# Designing a minibinder against a bacterial DUF4440 protein

The target is a DUF4440 domain-containing protein from bacteria.

Target sequence: MRTLLIIAVLLAASAGGANAQTPAREAELRAAIASFRTALNSGDSVAFFRLLAPDLEVFAPGAHPIRGTAARESFRPLFTAMKTEISPFTSEEITLAGDIAIQRHTFTLSTTPRSGGPTTSSMGSGLHIWKRSPEGRWQIVKDIWTNPPAR

Starting binder sequence: GRRRRRRINISFLFFGMLMITIEIEDDDGPLTIYVFVVIFETADGNYDIYRTAVVEDEDDDVDPLLDSPLSDVPEDEIEDVIDDIVDEAIELV

The predicted pose of the binder on its target:
Amino acid sequence: MRTLLIIAVLLAASAGGANAQTPAREAELRAAIASFRTALNSGDSVAFFRLLAPDLEVFAPGAHPIRGTAARESFRPLFTAMKTEISPFTSEEITLAGDIAIQRHTFTLSTTPRSGGPTTSSMGSGLHIWKRSPEGRWQIVKDIWTNPPAR
Amino acid sequence: GRRRRRRINISFLFFGMLMITIEIEDDDGPLTIYVFVVIFETADGNYDIYRTAVVEDEDDDVDPLLDSPLSDVPEDEIEDVIDDIVDEAIELV
């Protein structure tokens, strides 16, 4: 009991010494993560694209990495050609280090053609690397995911 | 008229999307257009084709290519439609 308590205190002390603003920054990040989900699920492209950094890199399964304008605009069809839902969208782990955050997530993305037709779904897990701007906005700078095979 | 050299590359991305990269060089300097094409099969065995285009260094530009999908395109016409989409995108500049 005492040994476990001492280890927990030492781990807490290490984390607590990193940044006095860490709880506020984590709250800002979690709000940005919620906005990402809400923007996709409501079809709000303006809100969605605000969460993407100008220098975004995308690492998608089976594709060469893309960056910048191409990377950002590659998501445009999710709003123009499809009705999109990401549910679940779960932050399995968040690591915050100053102005950088790593969100490890799992998701199910469902898309339905706007012209009509069946909904398709894909499950995956990935990382969003977020960077905080001087203005206090969190944006995704790297987006990487996999689509694991069905169990 | 004016001579414009172009190079066109087609890549498969995610979600069944094509990315067409059009590199244009003319007397006014180089520019790049990205065209994203999404194709859905219809119940009749034809295809609906969505496209969007952006000129590099311009974000959020929604152009006429997004106003209406190309509906119910037969499979044997898809390659010609893609060529037409490329020509349409080049006319943006």
């Amino acid at each position: 009991m005492r040994t476990l308590l001492i280890i927990a205190v030492l781990l807490a002390a290490s984390a607590g010494g990193a940044n006095a603003q860490t709880p506020a920054r984590e709250a800002e990040l979690r709000a940005a993560i919620a906005s990402f989900r809400t923007a996709l699920n409501s079809g709000d492209s303006v809100a969605f694209f605000r969460l993407l950094a100008p220098d975004l890199e995308v690492f998608a399964p089976g594709a060469h990495p893309i960056r910048g304008t191409a990377a950002r605009e590659s998501f445009r069809p999710l709003f123009t050609a499809m009705k999109t839902e990401i549910s679940p969208f779960t932050s399995e782990e968040i690591t915050l280090a100053g102005d950088i955050a790593i969100q490890r997530h799992t998701f199910t993305l469902s898309t339905t053609p706007r012209s009509g037709g069946p909904t398709t779904s894909s499950m995956g897990s990935g990382l969003h690397i977020w960077k905080r701007s001087p203005e206090g906005r969190w944006q995704i700078v790297k987006d990487i995911w996999t689509n694991p095979p069905a169990r | 008229g004016r001579r414009r050299r172009r190079r066109i590359n087609i890549s498969f991305l995610f979600f069944g999307m094509l990315m067409i990269t059009i590199e244009i060089e003319d007397d006014d300097g180089p520019l790049t257009i990205y065209v994203f094409v999404v194709i859905f099969e219809t119940a009749d065995g034809n295809y609906d084709i969505y496209r969007t285009a952006v000129v590099e260094d311009e974000d959020d530009d929604v152009d006429p290519l997004l106003d209406s999908p190309l509906s119910d395109v037969p499979e044997d016409e898809i390659e010609d439609v893609i060529d037409d989409i490329v020509d349409e995108a080049i006319e943006l500049v």

Every structure and binding outcome here is computed, and none has been measured.

## The fourth strand and the start of the target helix

The first mutant, E56M, is predicted to weaken binding greatly relative to the template, meaning the best design so far. Binder E56 only grazes target T69, and methionine does little more with T69 and A70. Yet the binder shifts, and its L13 and Y50 lose contact with target I66 and S115. The glutamate may help set the pose, though its own contacts do not show how.

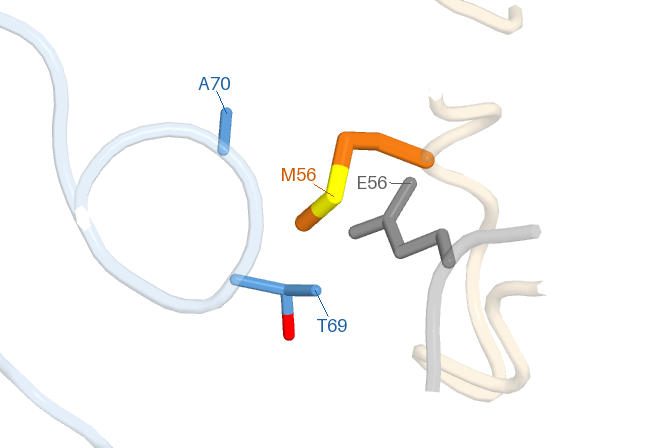
E56M beside target T69 and A70, with the old side chain in gray, the new one in orange and target residues in blue. In every panel, a dashed line is a polar contact in that particular model; a bond that most other predictions lack is treated as absent in the text.

## Around the binder's first hairpin

F15W+Y34Q is also predicted to weaken binding sharply. In a binder loop, tryptophan keeps the contacts of F15 with target L78 and L109 and adds M82. On the third strand, glutamine retains target A70 but loses T69, while binder L13 leaves target I66. Either the bulkier ring or the loss of tyrosine could be responsible.

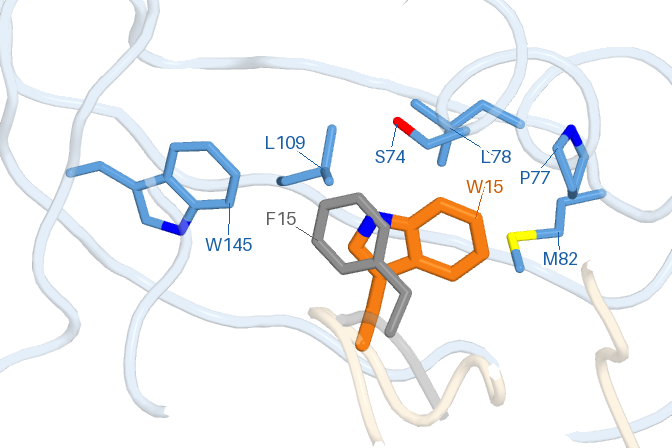
F15W among target residues including L78, M82 and L109.

With F14A, predicted binding weakens. F14, on the binder's first strand, lies against target A60, S74, F75 and W145, whereas alanine reaches only W145. This single mutation suggests that the largely hydrophobic pocket needs a side chain big enough to fill it.

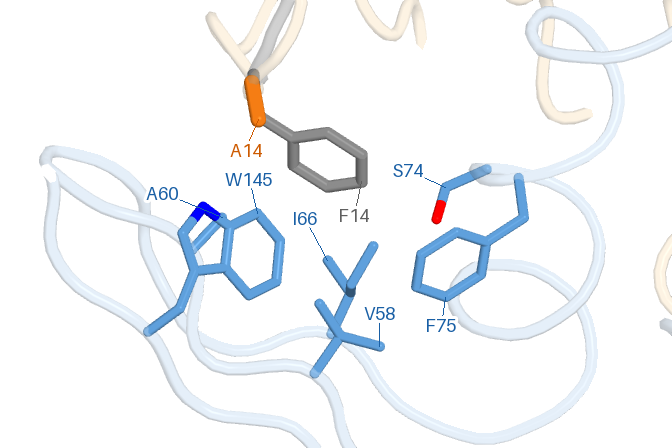
F14A with target A60, S74, F75 and W145.

F14Y+F36L is likewise predicted to weaken binding. Tyrosine gains hydrogen bonding to target S74 but loses F75. Leucine, on the third strand, keeps S74 but gives up the contacts F36 made with target A70 and E73. The polar gain apparently fails to offset the lost packing, although the two mutations cannot be judged separately.

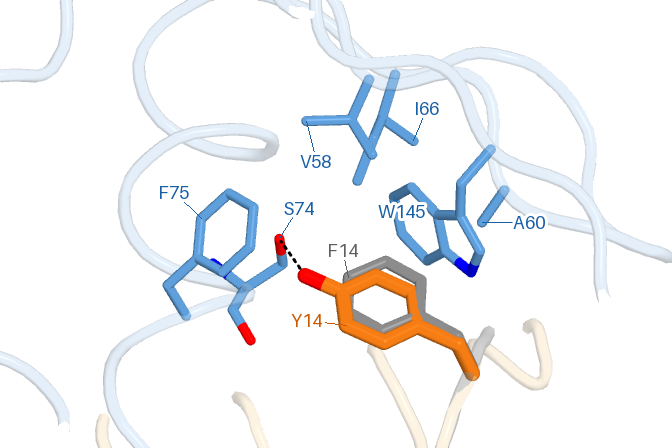
F14Y with target A60, S74, F75 and W145.

## The fifth strand and target T80

D67E is predicted to strengthen binding, and it becomes the template. On the binder's fifth strand, aspartate has no lasting target contact, while glutamate, longer by one methylene, reaches T80. Binder E56 now hydrogen bonds to target T69, which V62 also touches, while V54 and L66 release T69 and T80 respectively. The benefit may come from both the added reach and this rearrangement.

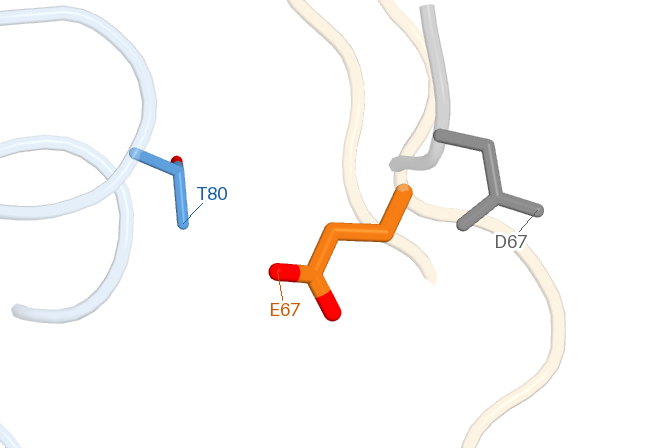
D67E near target T80, with the old binder superimposed on the new pose.

## The hydrophobic face of the sheet

For F14M+E56I, the prediction is much weaker binding. Of the target pocket that held F14, methionine touches only W145. Isoleucine loses the hydrogen bond and packing that E56 made with target T69, and the binder moves. Both changes echo earlier losses at these positions, so both may contribute.

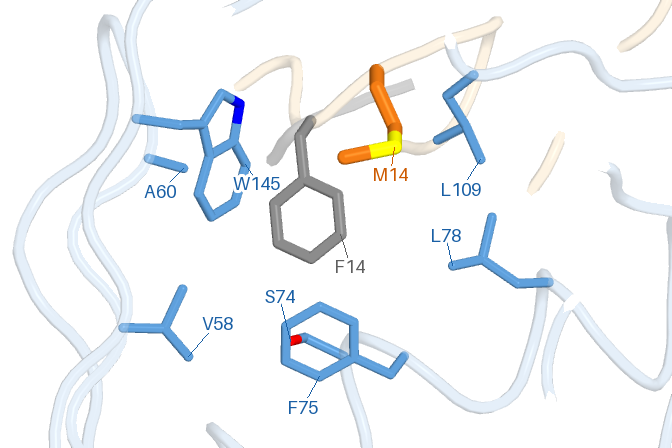
F14M with target A60, S74, F75 and W145.

M19Q is predicted to weaken binding. In this template, M19 on the binder's second strand just brushes target I66 and A70, and glutamine does the same, so the contacts leave the result unexplained. A polar amide may be less suited to these nonpolar neighbours.

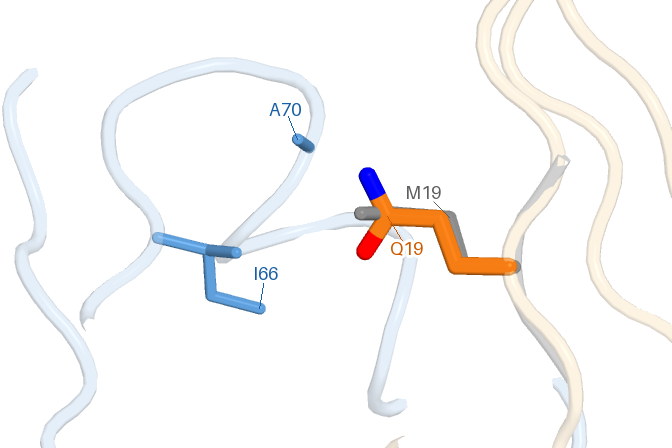
M19Q near target I66 and A70.

A large loss of predicted binding follows M17P+I90L. Binder M17 rests against target S74 and P77, but proline keeps only P77, and nearby F14 and F15 lose target S74 and L109. Position 90, in the binder's helix, has no sustained target contact with either side chain. Proline is the likelier cause, since it lacks a backbone NH and tends to distort strands, but it is not tested alone.

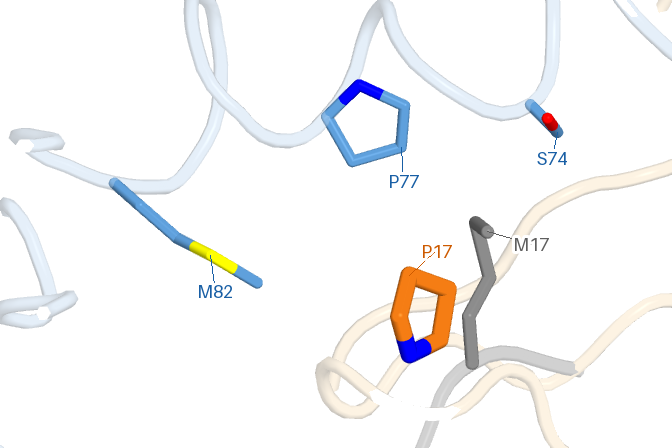
M17P with target S74, P77 and M82.

F15N+Y50N is predicted to weaken binding as well. N15 trades the hydrophobic contacts with target L78 and L109 for hydrogen bonds to the T111 and S122 side chains and the L109 and T120 backbone. N50 keeps target A81 but loses S115. The binder shifts, and F14 loses target A60 and S74. Added hydrogen bonds need not pay for lost packing, partly because polar groups must shed water to form them.

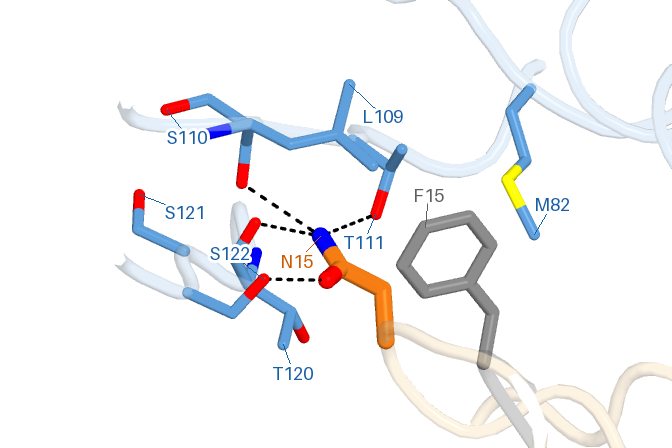
F15N with target L109, T111, T120 and S122.

## Binder position 50 and the target's S115 loop

Y50F leaves predicted binding about the same, and the template keeps tyrosine. Removing the hydroxyl from this fourth-strand residue removes its hydrogen bond to the target S115 backbone. The ring still contacts A81 and S115 and now meets R114, so that bond appears dispensable.

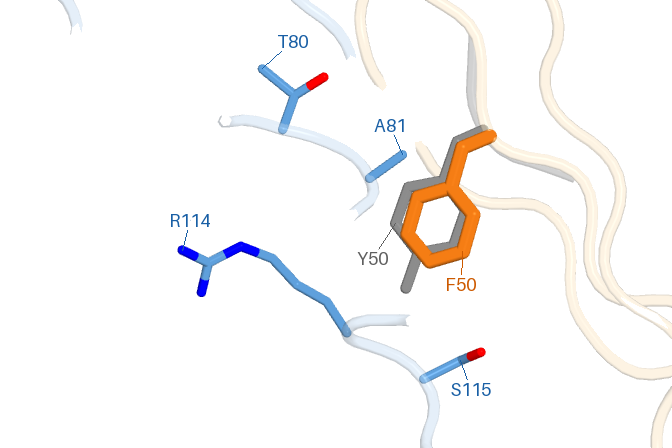
Y50F with target A81, R114 and S115.

The mutant F12L+Y50M is predicted to bind more weakly. Binder position 12 only skims target A63, before and after. M50 touches target A81 and S115 without the hydrogen bond, and binder F40 loses A81. Because Y50F tolerates losing that bond, the missing ring at position 50 or 12 is a more plausible cause.

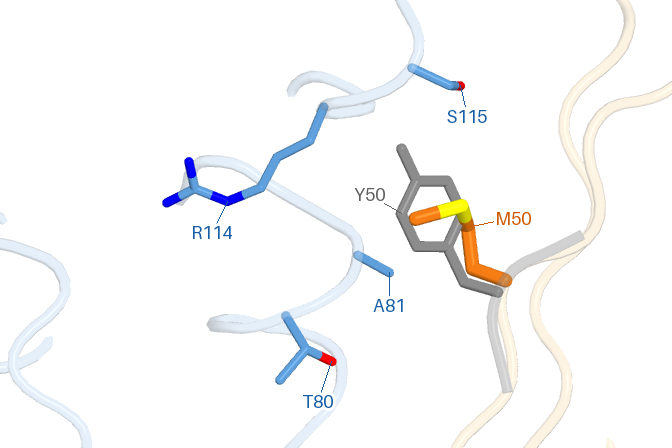
Y50M with target A81, R114 and S115.

With Y50H, predicted binding is essentially unchanged, so tyrosine again stays. Histidine contacts target A81 and hydrogen bonds to the S115 side chain. Binder F40 loses A81 here too, making that loss a poor explanation for the previous mutant. The tolerated residues at position 50 all have a flat ring.

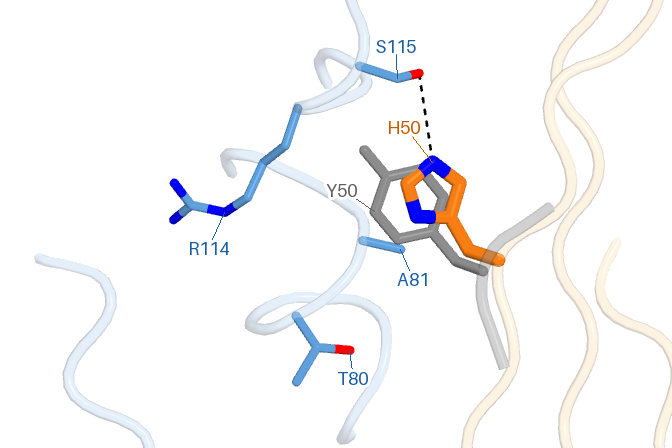
Y50H with target A81, R114 and S115.

## The first strand, its loop and the polar rim

F15G+V62L is predicted to weaken binding severely. Glycine has no side chain to meet target L78 and L109, and it may loosen the binder's loop. Leucine, though larger than valine, fails to keep the fifth strand's contact with target T69. Both sites lose their partners, so the cost cannot be assigned to either alone.

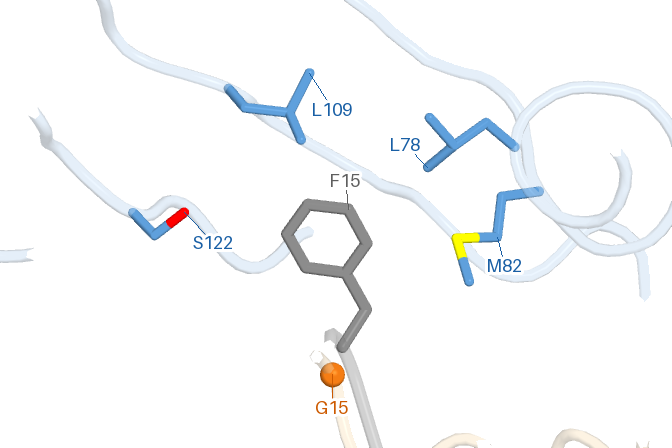
F15G with target L78, M82, L109 and S122.

L13A is predicted to weaken binding. Leucine on the binder's first strand rests against target I66, which alanine seems too short to reach. Binder F14 picks up target V58, but this apparently does not replace the lost hydrophobic pairing.

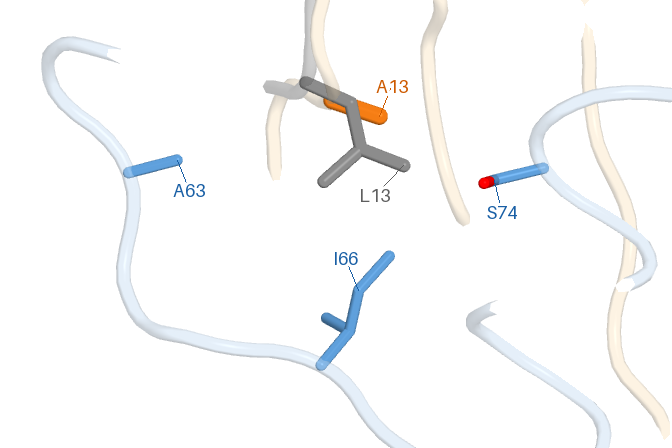
L13A with target A63, I66 and S74.

S11Q+T52H is predicted to strengthen binding, and both mutations enter the template. Binder S11 has no stable target contact, whereas the longer glutamine hydrogen bonds to the backbone of target H64. T52 only grazes target T80 in the previous template, but histidine lies against E73 and R76 and hydrogen bonds to E73. Binder Y50 switches its hydrogen bond from target S115 to T80, and E67 also bonds to T80. The new polar contacts leave the hydrophobic centre intact, which may explain the gain, though neither mutation is tested alone.

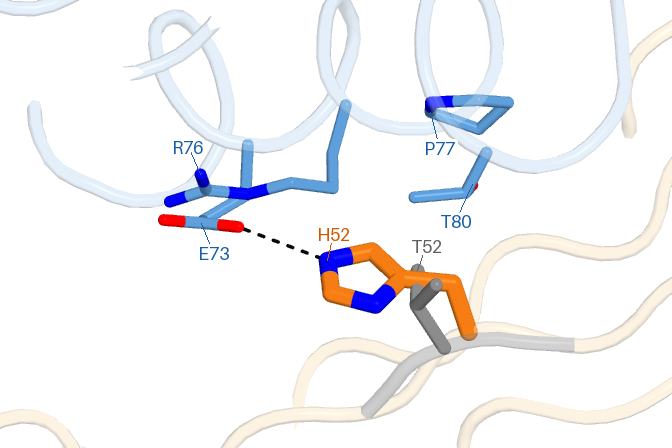
T52H with target E73, R76, P77 and T80.

## What the target asks of a binder

The best design carries S11Q+T52H+D67E. It has a confidently modelled interface and is predicted to bind much more strongly than the starting design.

Final binder sequence: GRRRRRRINIQFLFFGMLMITIEIEDDDGPLTIYVFVVIFETADGNYDIYRHAVVEDEDDDVDPLLESPLSDVPEDEIEDVIDDIVDEAIELV

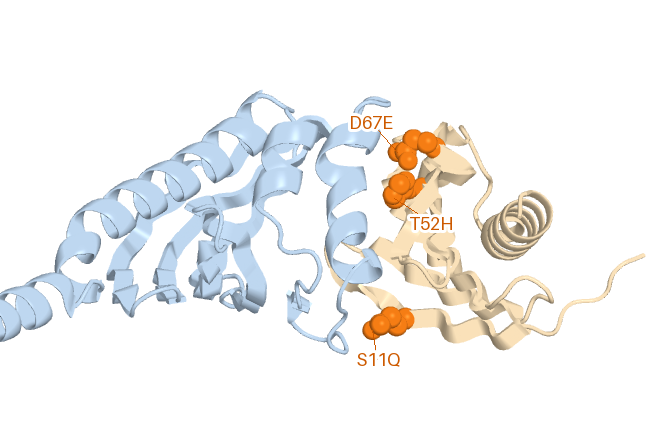
The final complex, with the target in pale blue, the binder in pale orange and the side chains that differ from the start as orange spheres.

The predictions favor a hydrophobic centre on the binder: phenylalanine at 14 for the target pocket lined by F75 and W145, leucine at 13 against target I66, and methionine over glutamine at 19. Binder F15 covers target L78 and L109, while M17, Y34 and F36 lie along the target helix. These seem worth keeping, although they are changed only in paired mutations. Binder V38 and F40 meet target M82 but are untested.

At the rim, the predictions favor polar side chains with enough reach: binder E56 for target T69, E67 for T80, and Q11 together with H52 for the H64 backbone and E73. Position 50 accepts tyrosine, phenylalanine or histidine.

The changes to avoid, judging by these models, are shrinking binder residues 13 or 14, making 56 hydrophobic, and probably placing proline at 17 or glycine at 15. New hydrogen bonds accompany stronger predicted binding when the central packing is preserved, and weaker predicted binding when it is sacrificed.